A nanobody against a peptidase C39-like domain

Let's begin with the surface our nanobody covers. The target is a peptidase C39-like domain-containing protein from Pseudomonadaceae, and the site is a patch of strands, rich in hydrophobic side chains and bordered by more polar loops. All the structures and binding effects here are inferred by computation, and none is measured.

Here is the target: MQALPVSNAAAALDYLGQTVVMELRWAAESTSTWGIYHVLGLVVPMAGVYESGHFLVMDAVNGGDFPDEIFWDTIRTLLPLNPHD

And here is the starting nanobody: EVQLVESGGRLVRTGGSLRLSCAASGSLSSIYAMGWFRQAPGKEREVVALIVTSTGSVWHADFVKGRFTISRDNAKNTVYLQMNSLKPEDTAVYYCAALDARISDFYWGQGTQVTVSS

Modelled complex:
């Protein structure tokens, strides 16, 4: 859990279209927020526009009509939910 | 308002097997995942396995794949961790955890000690 689970677009692509469990921790906060999300898309970083990439997600439980942005550097744990192994 | 009670932790020899159980009770309607974390002395707590209650989808950490299996008894709100091929590195306190969507966090059990002797 020391390294961020997603630090570049290539790693992020593995999660596209999957349902995941995420631990999110914002800078300055001492506690995490956990949730289940559908990964709908990603936005890659571009210098001068966005310095960090993010996912476009829908909260699988509490989601509304619109996707949320989750920046990769807030993700501390990312667990893809797969069919039974 | 969610209570989790683990059981099954004990001393076993390297190569042995052990089955942990966790019974959940209380207000469970917003619990969407359950599973197991562990914490060895001097280390941070780490996720071992999770199961999504609505779909039965599972995740296992790479360090336990092929050796540990999470399962759930829907009728009893109980999750299990079948632990095979145990190694001394598996020695830790194992915590049952339940993810509550309303608080966006886990409820935790009090932990059960697993000790694997060489």
């Amino acid at each position: 859990m020391q390294a961020l689970p997603v630090s570049n677009a290539a790693a992020a692509l593995d999660y596209l279209g999957q349902t995941v469990v995420m631990e999110l921790r914002w800078a300055a906060e001492s506690t995490s927020t956990w949730g289940i999300y559908h990964v709908l898309g990603l936005v890659v970083p571009m210098a001068g526009v966005y310095e960090s990439g993010h996912f476009l997600v829908m909260d699988a439980v509490n989601g509304g009509d619109f996707p949320d942005e989750i920046f990769w550097d807030t993700i501390r744990t990312l667990l893809p939910l797969n069919p039974h192994d | 308002e969610v209570q989790l009670v683990e059981s099954g932790g004990r001393l076993v020899r390297t190569g042995g097997s052990l089955r942990l159980s966790c019974a959940a009770s209380g207000s469970l309607s917003s619990i969407y995942a359950m599973g197991w974390f562990r914490q060895a002395p001097g280390k941070e707590r780490e996720v071992v396995a999770l199961i999504v209650t609505s779909t039965g989808s599972v995740w296992h950490a790479d360090f336990v794949k092929g050796r540990f299996t999470i399962s759930r008894d829907n009728a009893k709100n109980t999750v299990y961790l079948q632990m095979n091929s145990l190694k001394p590195e598996d020695t830790a306190v194992y915590y049952c955890a339940a993810l509550d969507a309303r608080i966006s966090d886990f409820y935790w059990g009090q932990g059960t000690q697993v000790t694997v002797s060489s």

Numbering runs sequentially along each chain, with no antibody scheme. At the start, the binder's CDR3 loop sets Leu99 and Phe106 against target Trp34, while binder Tyr32 and Ala101 meet target Val61. CDR2 covers the target from Leu79 to His84, helped by framework Val47. We compare each round's replacements with the working design, meaning the best one so far.

Round one pairs L99I with D105N in CDR3, and binding is expected to decrease relative to the working design. Binder Leu99 originally rests on target Trp34, and binder Asp105 grazes target Ser32 and Trp34. The variant cannot be placed reliably, so we have no new contacts to read, and this round alone cannot separate the two effects.

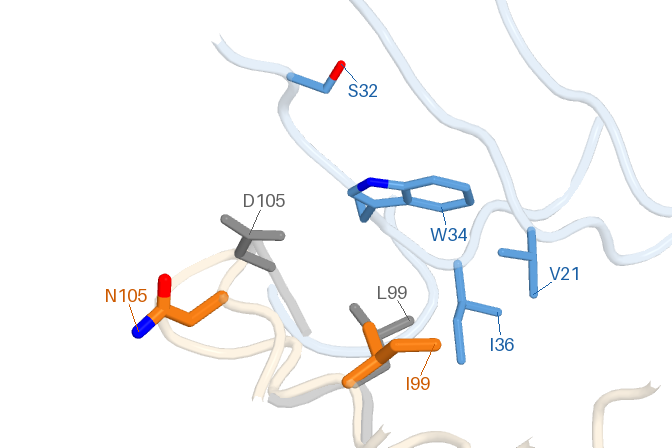
L99I and D105N are laid onto the earlier pose near target Val21, Ser32, Trp34 and Ile36, with old side chains gray, new ones orange and target residues blue. Dashes in these pictures mark polar contacts in a single prediction; the text follows the consensus of the predictions, so the two can differ.

In round two, with the working design as baseline, A101V plus F106N lowers predicted affinity. These CDR3 positions start against target Val61 and Trp34, respectively, and their new placement is uncertain. Valine may crowd the first contact, or asparagine may be a poor substitute for an aromatic ring at the second.

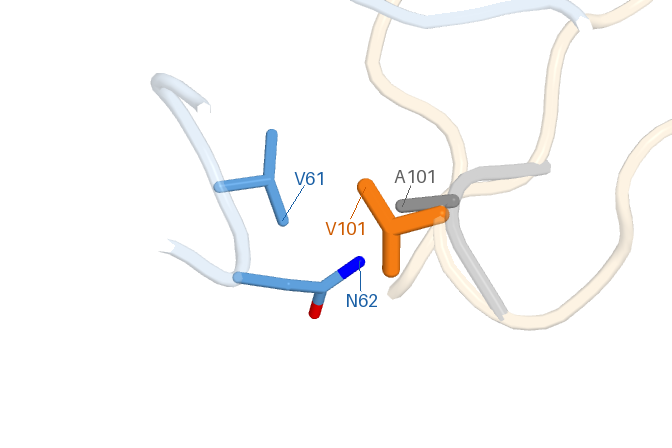
A101V is laid onto the earlier pose beside target Val61 and Asn62.

Round three, V58N with F106I, makes for a worse predicted binder. Val58 in CDR2 normally shares a backbone hydrogen bond with target Asn82 and leans on target His84. No dependable pose emerges, but asparagine offers less nonpolar surface, and isoleucine lacks the flat ring that Phe106 presents to target Trp34. Either could matter.

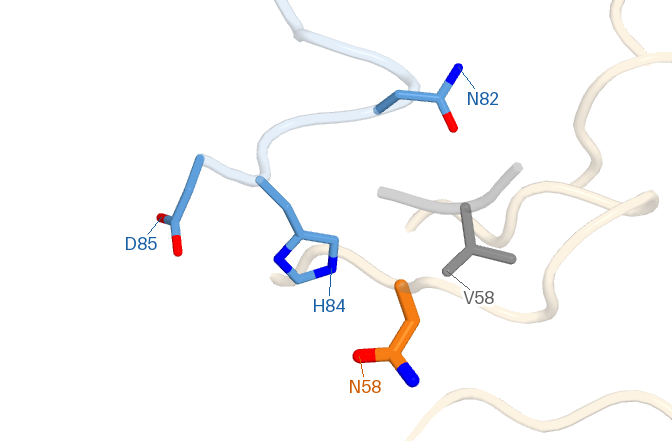
V58N is shown with target Asn82, His84 and Asp85.

Under round four's L50F and W59Q, modelled binding is worse. In CDR2, Leu50 sits against target Val21 and Leu79, and Trp59 covers target Leu79 and Pro80. The new arrangement is unresolved. Phenylalanine may be too bulky, or polar glutamine may leave that greasy patch poorly covered.

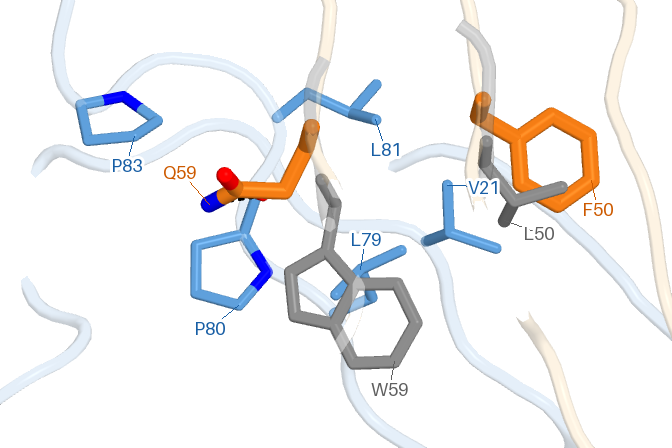
L50F and W59Q appear with target Val21, Leu79, Pro80, Leu81 and Pro83.

Round five changes CDR3 by D105A and F106E, and what follows is a predicted impairment of binding. The replacements remove a light contact with target Ser32 and Trp34 and put a charge where a ring meets Trp34. Burying a carboxylate is costly, though without a trustworthy pose that explanation stays tentative.

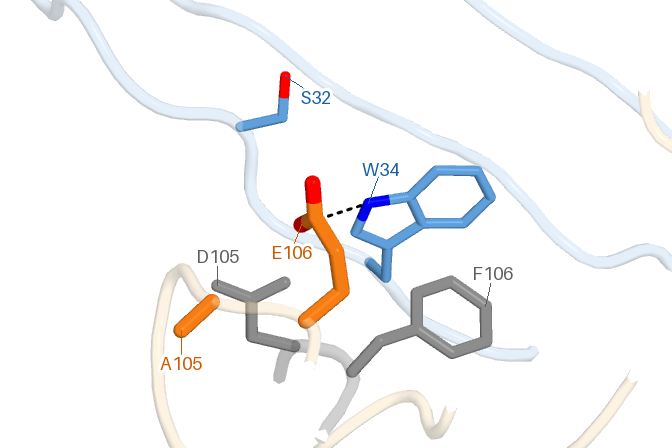
D105A and F106E are shown beside target Ser32 and Trp34.

Round six takes L99I alone, and our model suggests that it hinders recognition of the target. Leucine's contact with target Trp34 gives way to an uncertain pose. Isoleucine is just as large and similarly hydrophobic but branches closer to the backbone, so shape probably matters here.

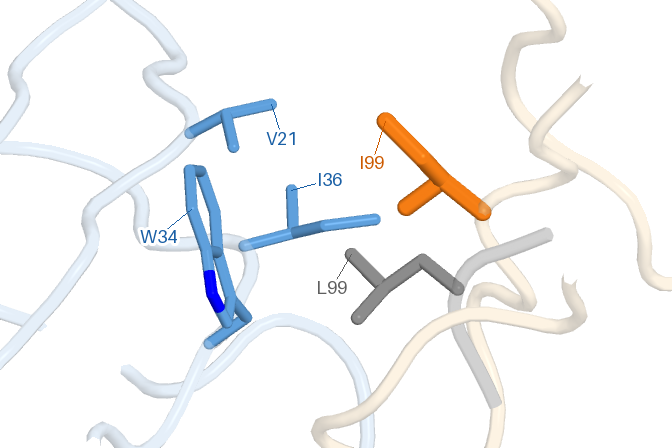
L99I appears among target Val21, Trp34 and Ile36.

With V58N and F106R in round seven, binding is expected to decrease. We cannot tell what becomes of the old contacts with target Asn82, His84 and Trp34. Every variant lacking binder Phe106 has now fared worse, which suggests that its ring matters, although each carries a second replacement.

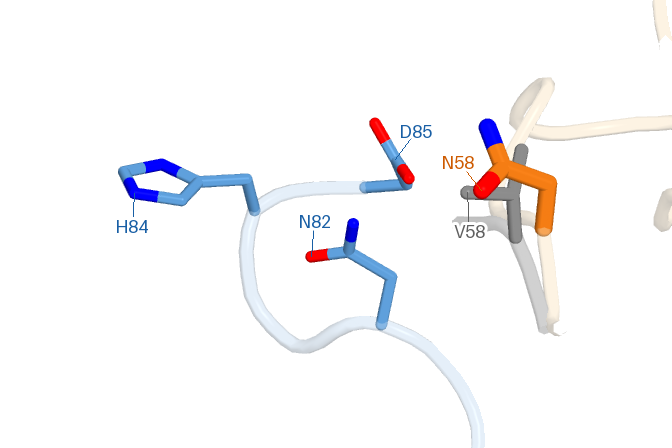
V58N is drawn beside target Asn82, His84 and Asp85.

In round eight, G56Q keeps predicted affinity near baseline. Gly56 in CDR2 only brushes target His84, and glutamine finds no lasting partner, so the added side chain seems to contribute little. The starting sequence remains our working design.

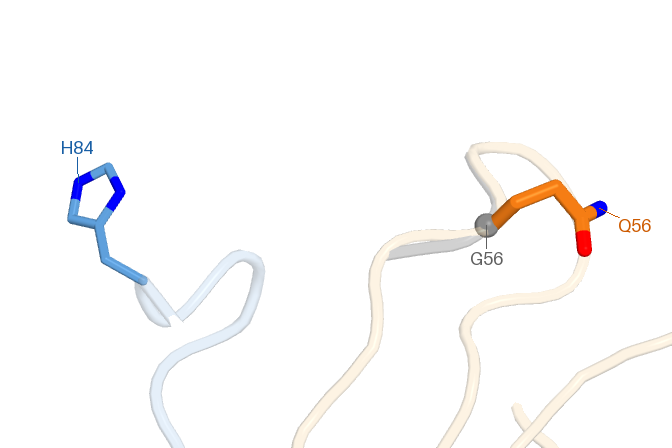
G56Q is shown with target His84.

Round nine combines L99W and S104R, making for a worse predicted binder. Both original CDR3 residues engage target Trp34, Leu99 by packing and Ser104 through a backbone hydrogen bond. The variant has no reliable placement. Tryptophan may overfill position 99, but the pair does not isolate that effect.

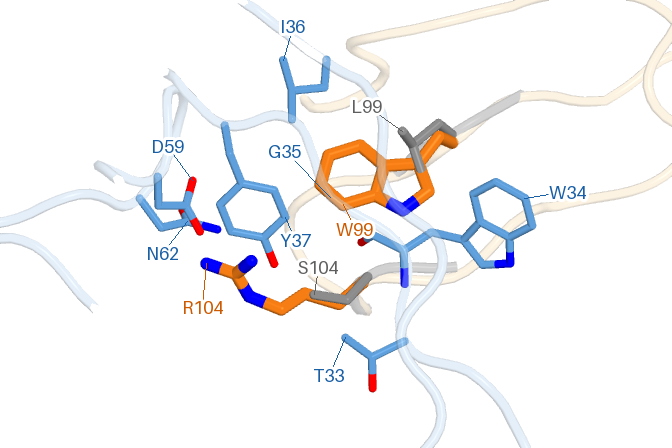
L99W and S104R are laid onto the earlier pose near target Thr33 through Tyr37, Asp59 and Asn62.

Under A101S in round ten, computed binding is better. Alanine packs against target Val61, whereas serine only skims Val61 and Asn62. Meanwhile, binder Val52 gains contact with target Ile36, and binder Ser57 with target Leu81. The local contacts hardly explain the gain, which may come from CDR2 settling more closely. We carry A101S forward.

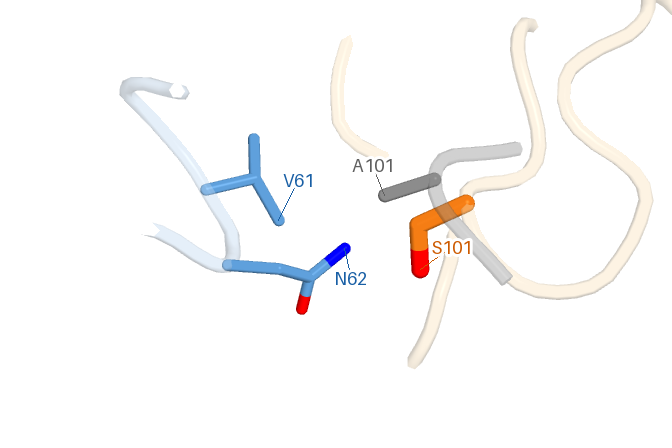
A101S appears beside target Val61 and Asn62.

Round eleven changes the binder by D105N, and the prediction is enhanced binding. Where aspartate merely grazes target Ser32 and Trp34, asparagine forms a hydrogen bond to the backbone of Ser32. An amide can donate a hydrogen bond where a carboxylate cannot, which plausibly explains the gain. We keep this replacement. Together with round six, it points to L99I as the likely trouble in round one.

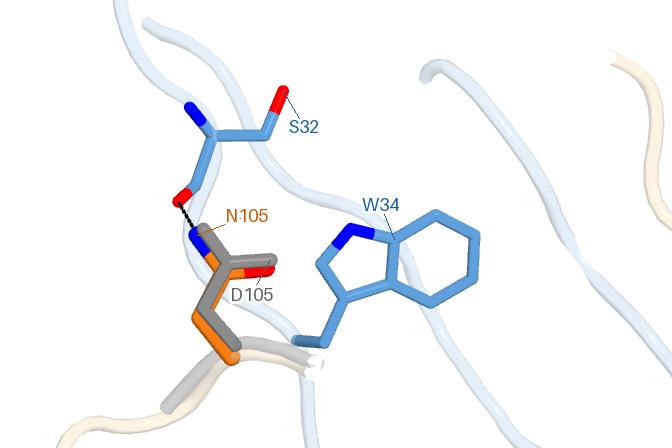
D105N is shown with target Ser32 and Trp34.

For round twelve, our model suggests that S101N with S104R enhances recognition. Binder Asn101 turns serine's faint contacts into packing against target Val61 and a hydrogen bond to Asn62. Binder Arg104 retains the backbone bond to target Trp34, while its long, positively charged side chain lies against Thr33, hydrogen-bonds to Tyr37 and forms a salt bridge with Asp59. Elsewhere, binder Val58 regains its packing against target His84.

Both replacements join the working design, and we cannot divide the credit. Notice that S104R also appears in round nine, so a losing pair need not condemn both its members.

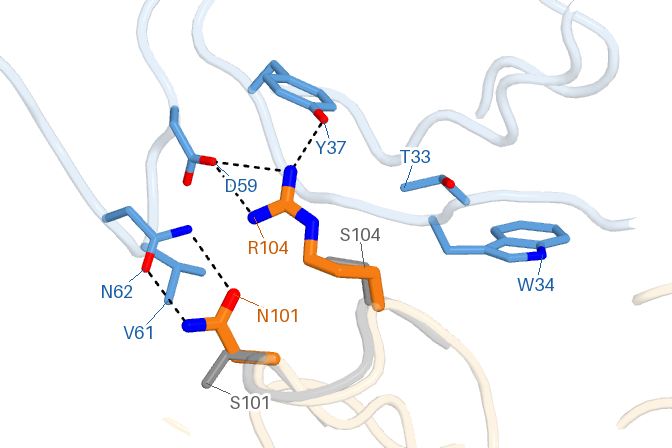
S101N and S104R appear with target Thr33, Trp34, Tyr37, Asp59, Val61 and Asn62.

Once we consider N105V in round thirteen, binding is expected to decrease. Valine's side chain cannot make asparagine's hydrogen bond to target Ser32, and it finds no stable contact. Binder Asn101 also loses its bond to target Asn62, and binder Ser57 its packing against target Leu81. A new contact between binder Leu99 and target Ile36 apparently cannot compensate, and Asn105 stays.

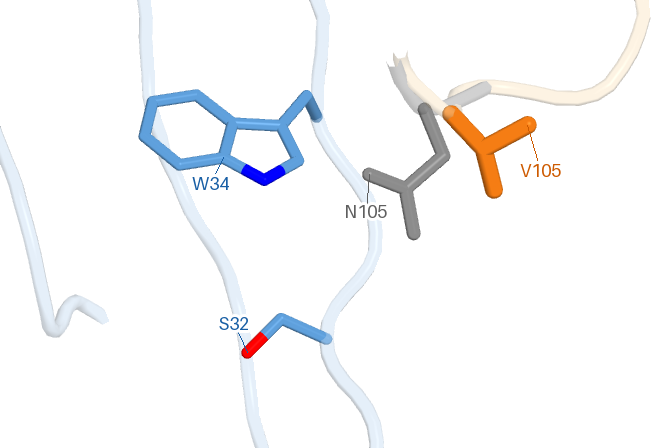
N105V is drawn beside target Ser32 and Trp34.

In round fourteen, V58K leaves predicted affinity at about baseline. Lysine gives up valine's packing against target His84 but preserves the backbone hydrogen bond with Asn82. Perhaps the main chain does most of the work at this CDR2 position. We stay with valine.

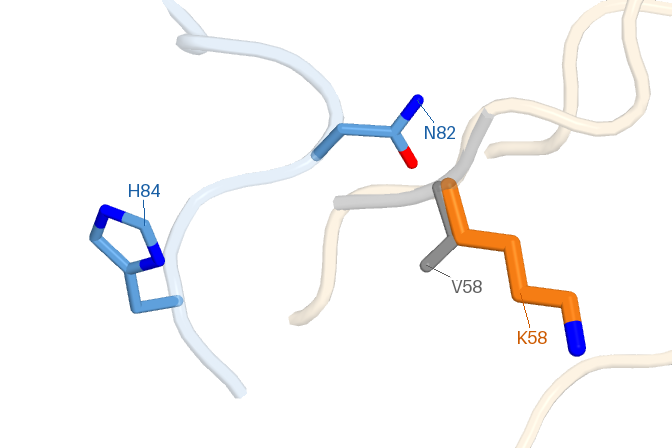
V58K is shown with target Asn82 and His84.

Round fifteen's L50I makes for an essentially unchanged binder in the prediction. Leucine in CDR2 presses against target Val21, while isoleucine only brushes Val21 and Leu79. This position seems more tolerant of altered branching than position 99, and the working design retains Leu50.

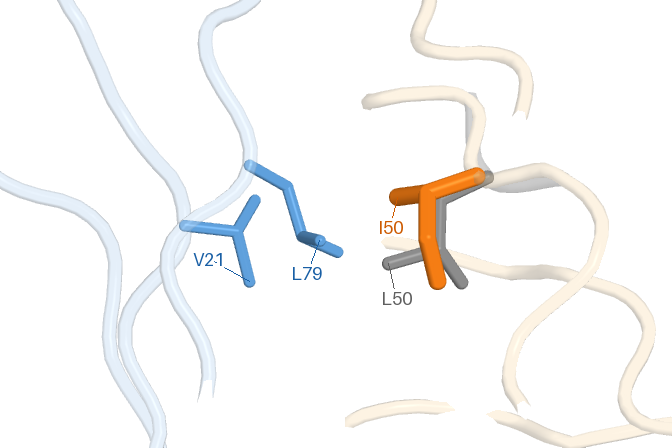
L50I appears beside target Val21 and Leu79.

Under Y32I in round sixteen, modelled binding is better. Tyrosine in CDR1 contacts target Val61, whereas isoleucine nestles against both Val61 and Ile36. A compact aliphatic side chain may fit these two hydrophobic neighbours more closely. Binder Val58 loses its packing against target His84, again suggesting that this contact is dispensable. We keep Y32I.

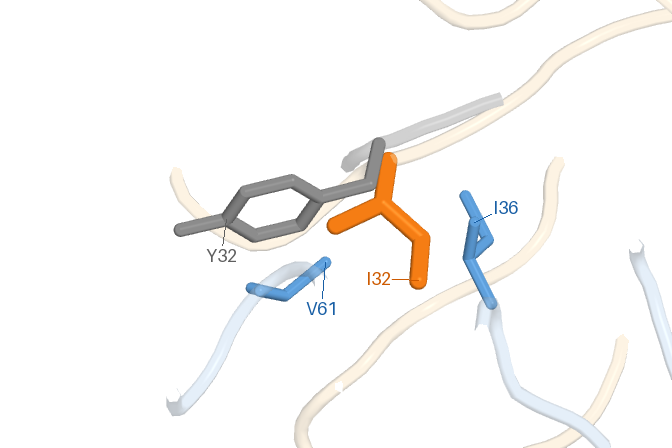
Y32I is shown with target Ile36 and Val61.

The best design overall therefore carries Y32I, A101N, S104R and D105N, and it is predicted to bind far better than the start, with a confidently modelled interface.

Here is its sequence: EVQLVESGGRLVRTGGSLRLSCAASGSLSSIIAMGWFRQAPGKEREVVALIVTSTGSVWHADFVKGRFTISRDNAKNTVYLQMNSLKPEDTAVYYCAALDNRIRNFYWGQGTQVTVSS

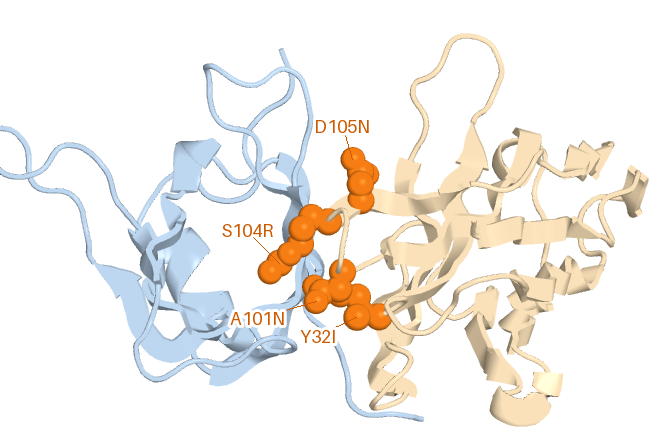
The whole final complex shows the target in pale blue and the binder in pale orange, with side chains that differ from the start as orange spheres.

So what does this target want? The predictions favor well-fitted hydrophobic side chains: binder Leu99 and probably the Phe106 ring against target Trp34, and binder Ile32 against target Ile36 and Val61. Binder Val47, Leu50, Val52 and Trp59 cover the target from Leu79 to Leu81, though these rounds do not establish that each is essential.

Around that core, the predictions favor polar side chains with specific partners. Binder Asn105 bonds to the backbone of target Ser32, and binder Asn101 and Arg104, favored as a pair, reach target Asn62 and Asp59. The arginine's bond to target Tyr37 is absent from the final model, so it looks less dependable. Backbone bonds join binder positions 58 and 104 to target Asn82 and Trp34.

The predictions argue against isoleucine at binder position 99 and against aspartate or valine at 105. Less certainly, since the evidence comes from paired replacements, they also discourage enlarging Leu99 or Leu50 and giving up the aromatic rings of Phe106 and Trp59.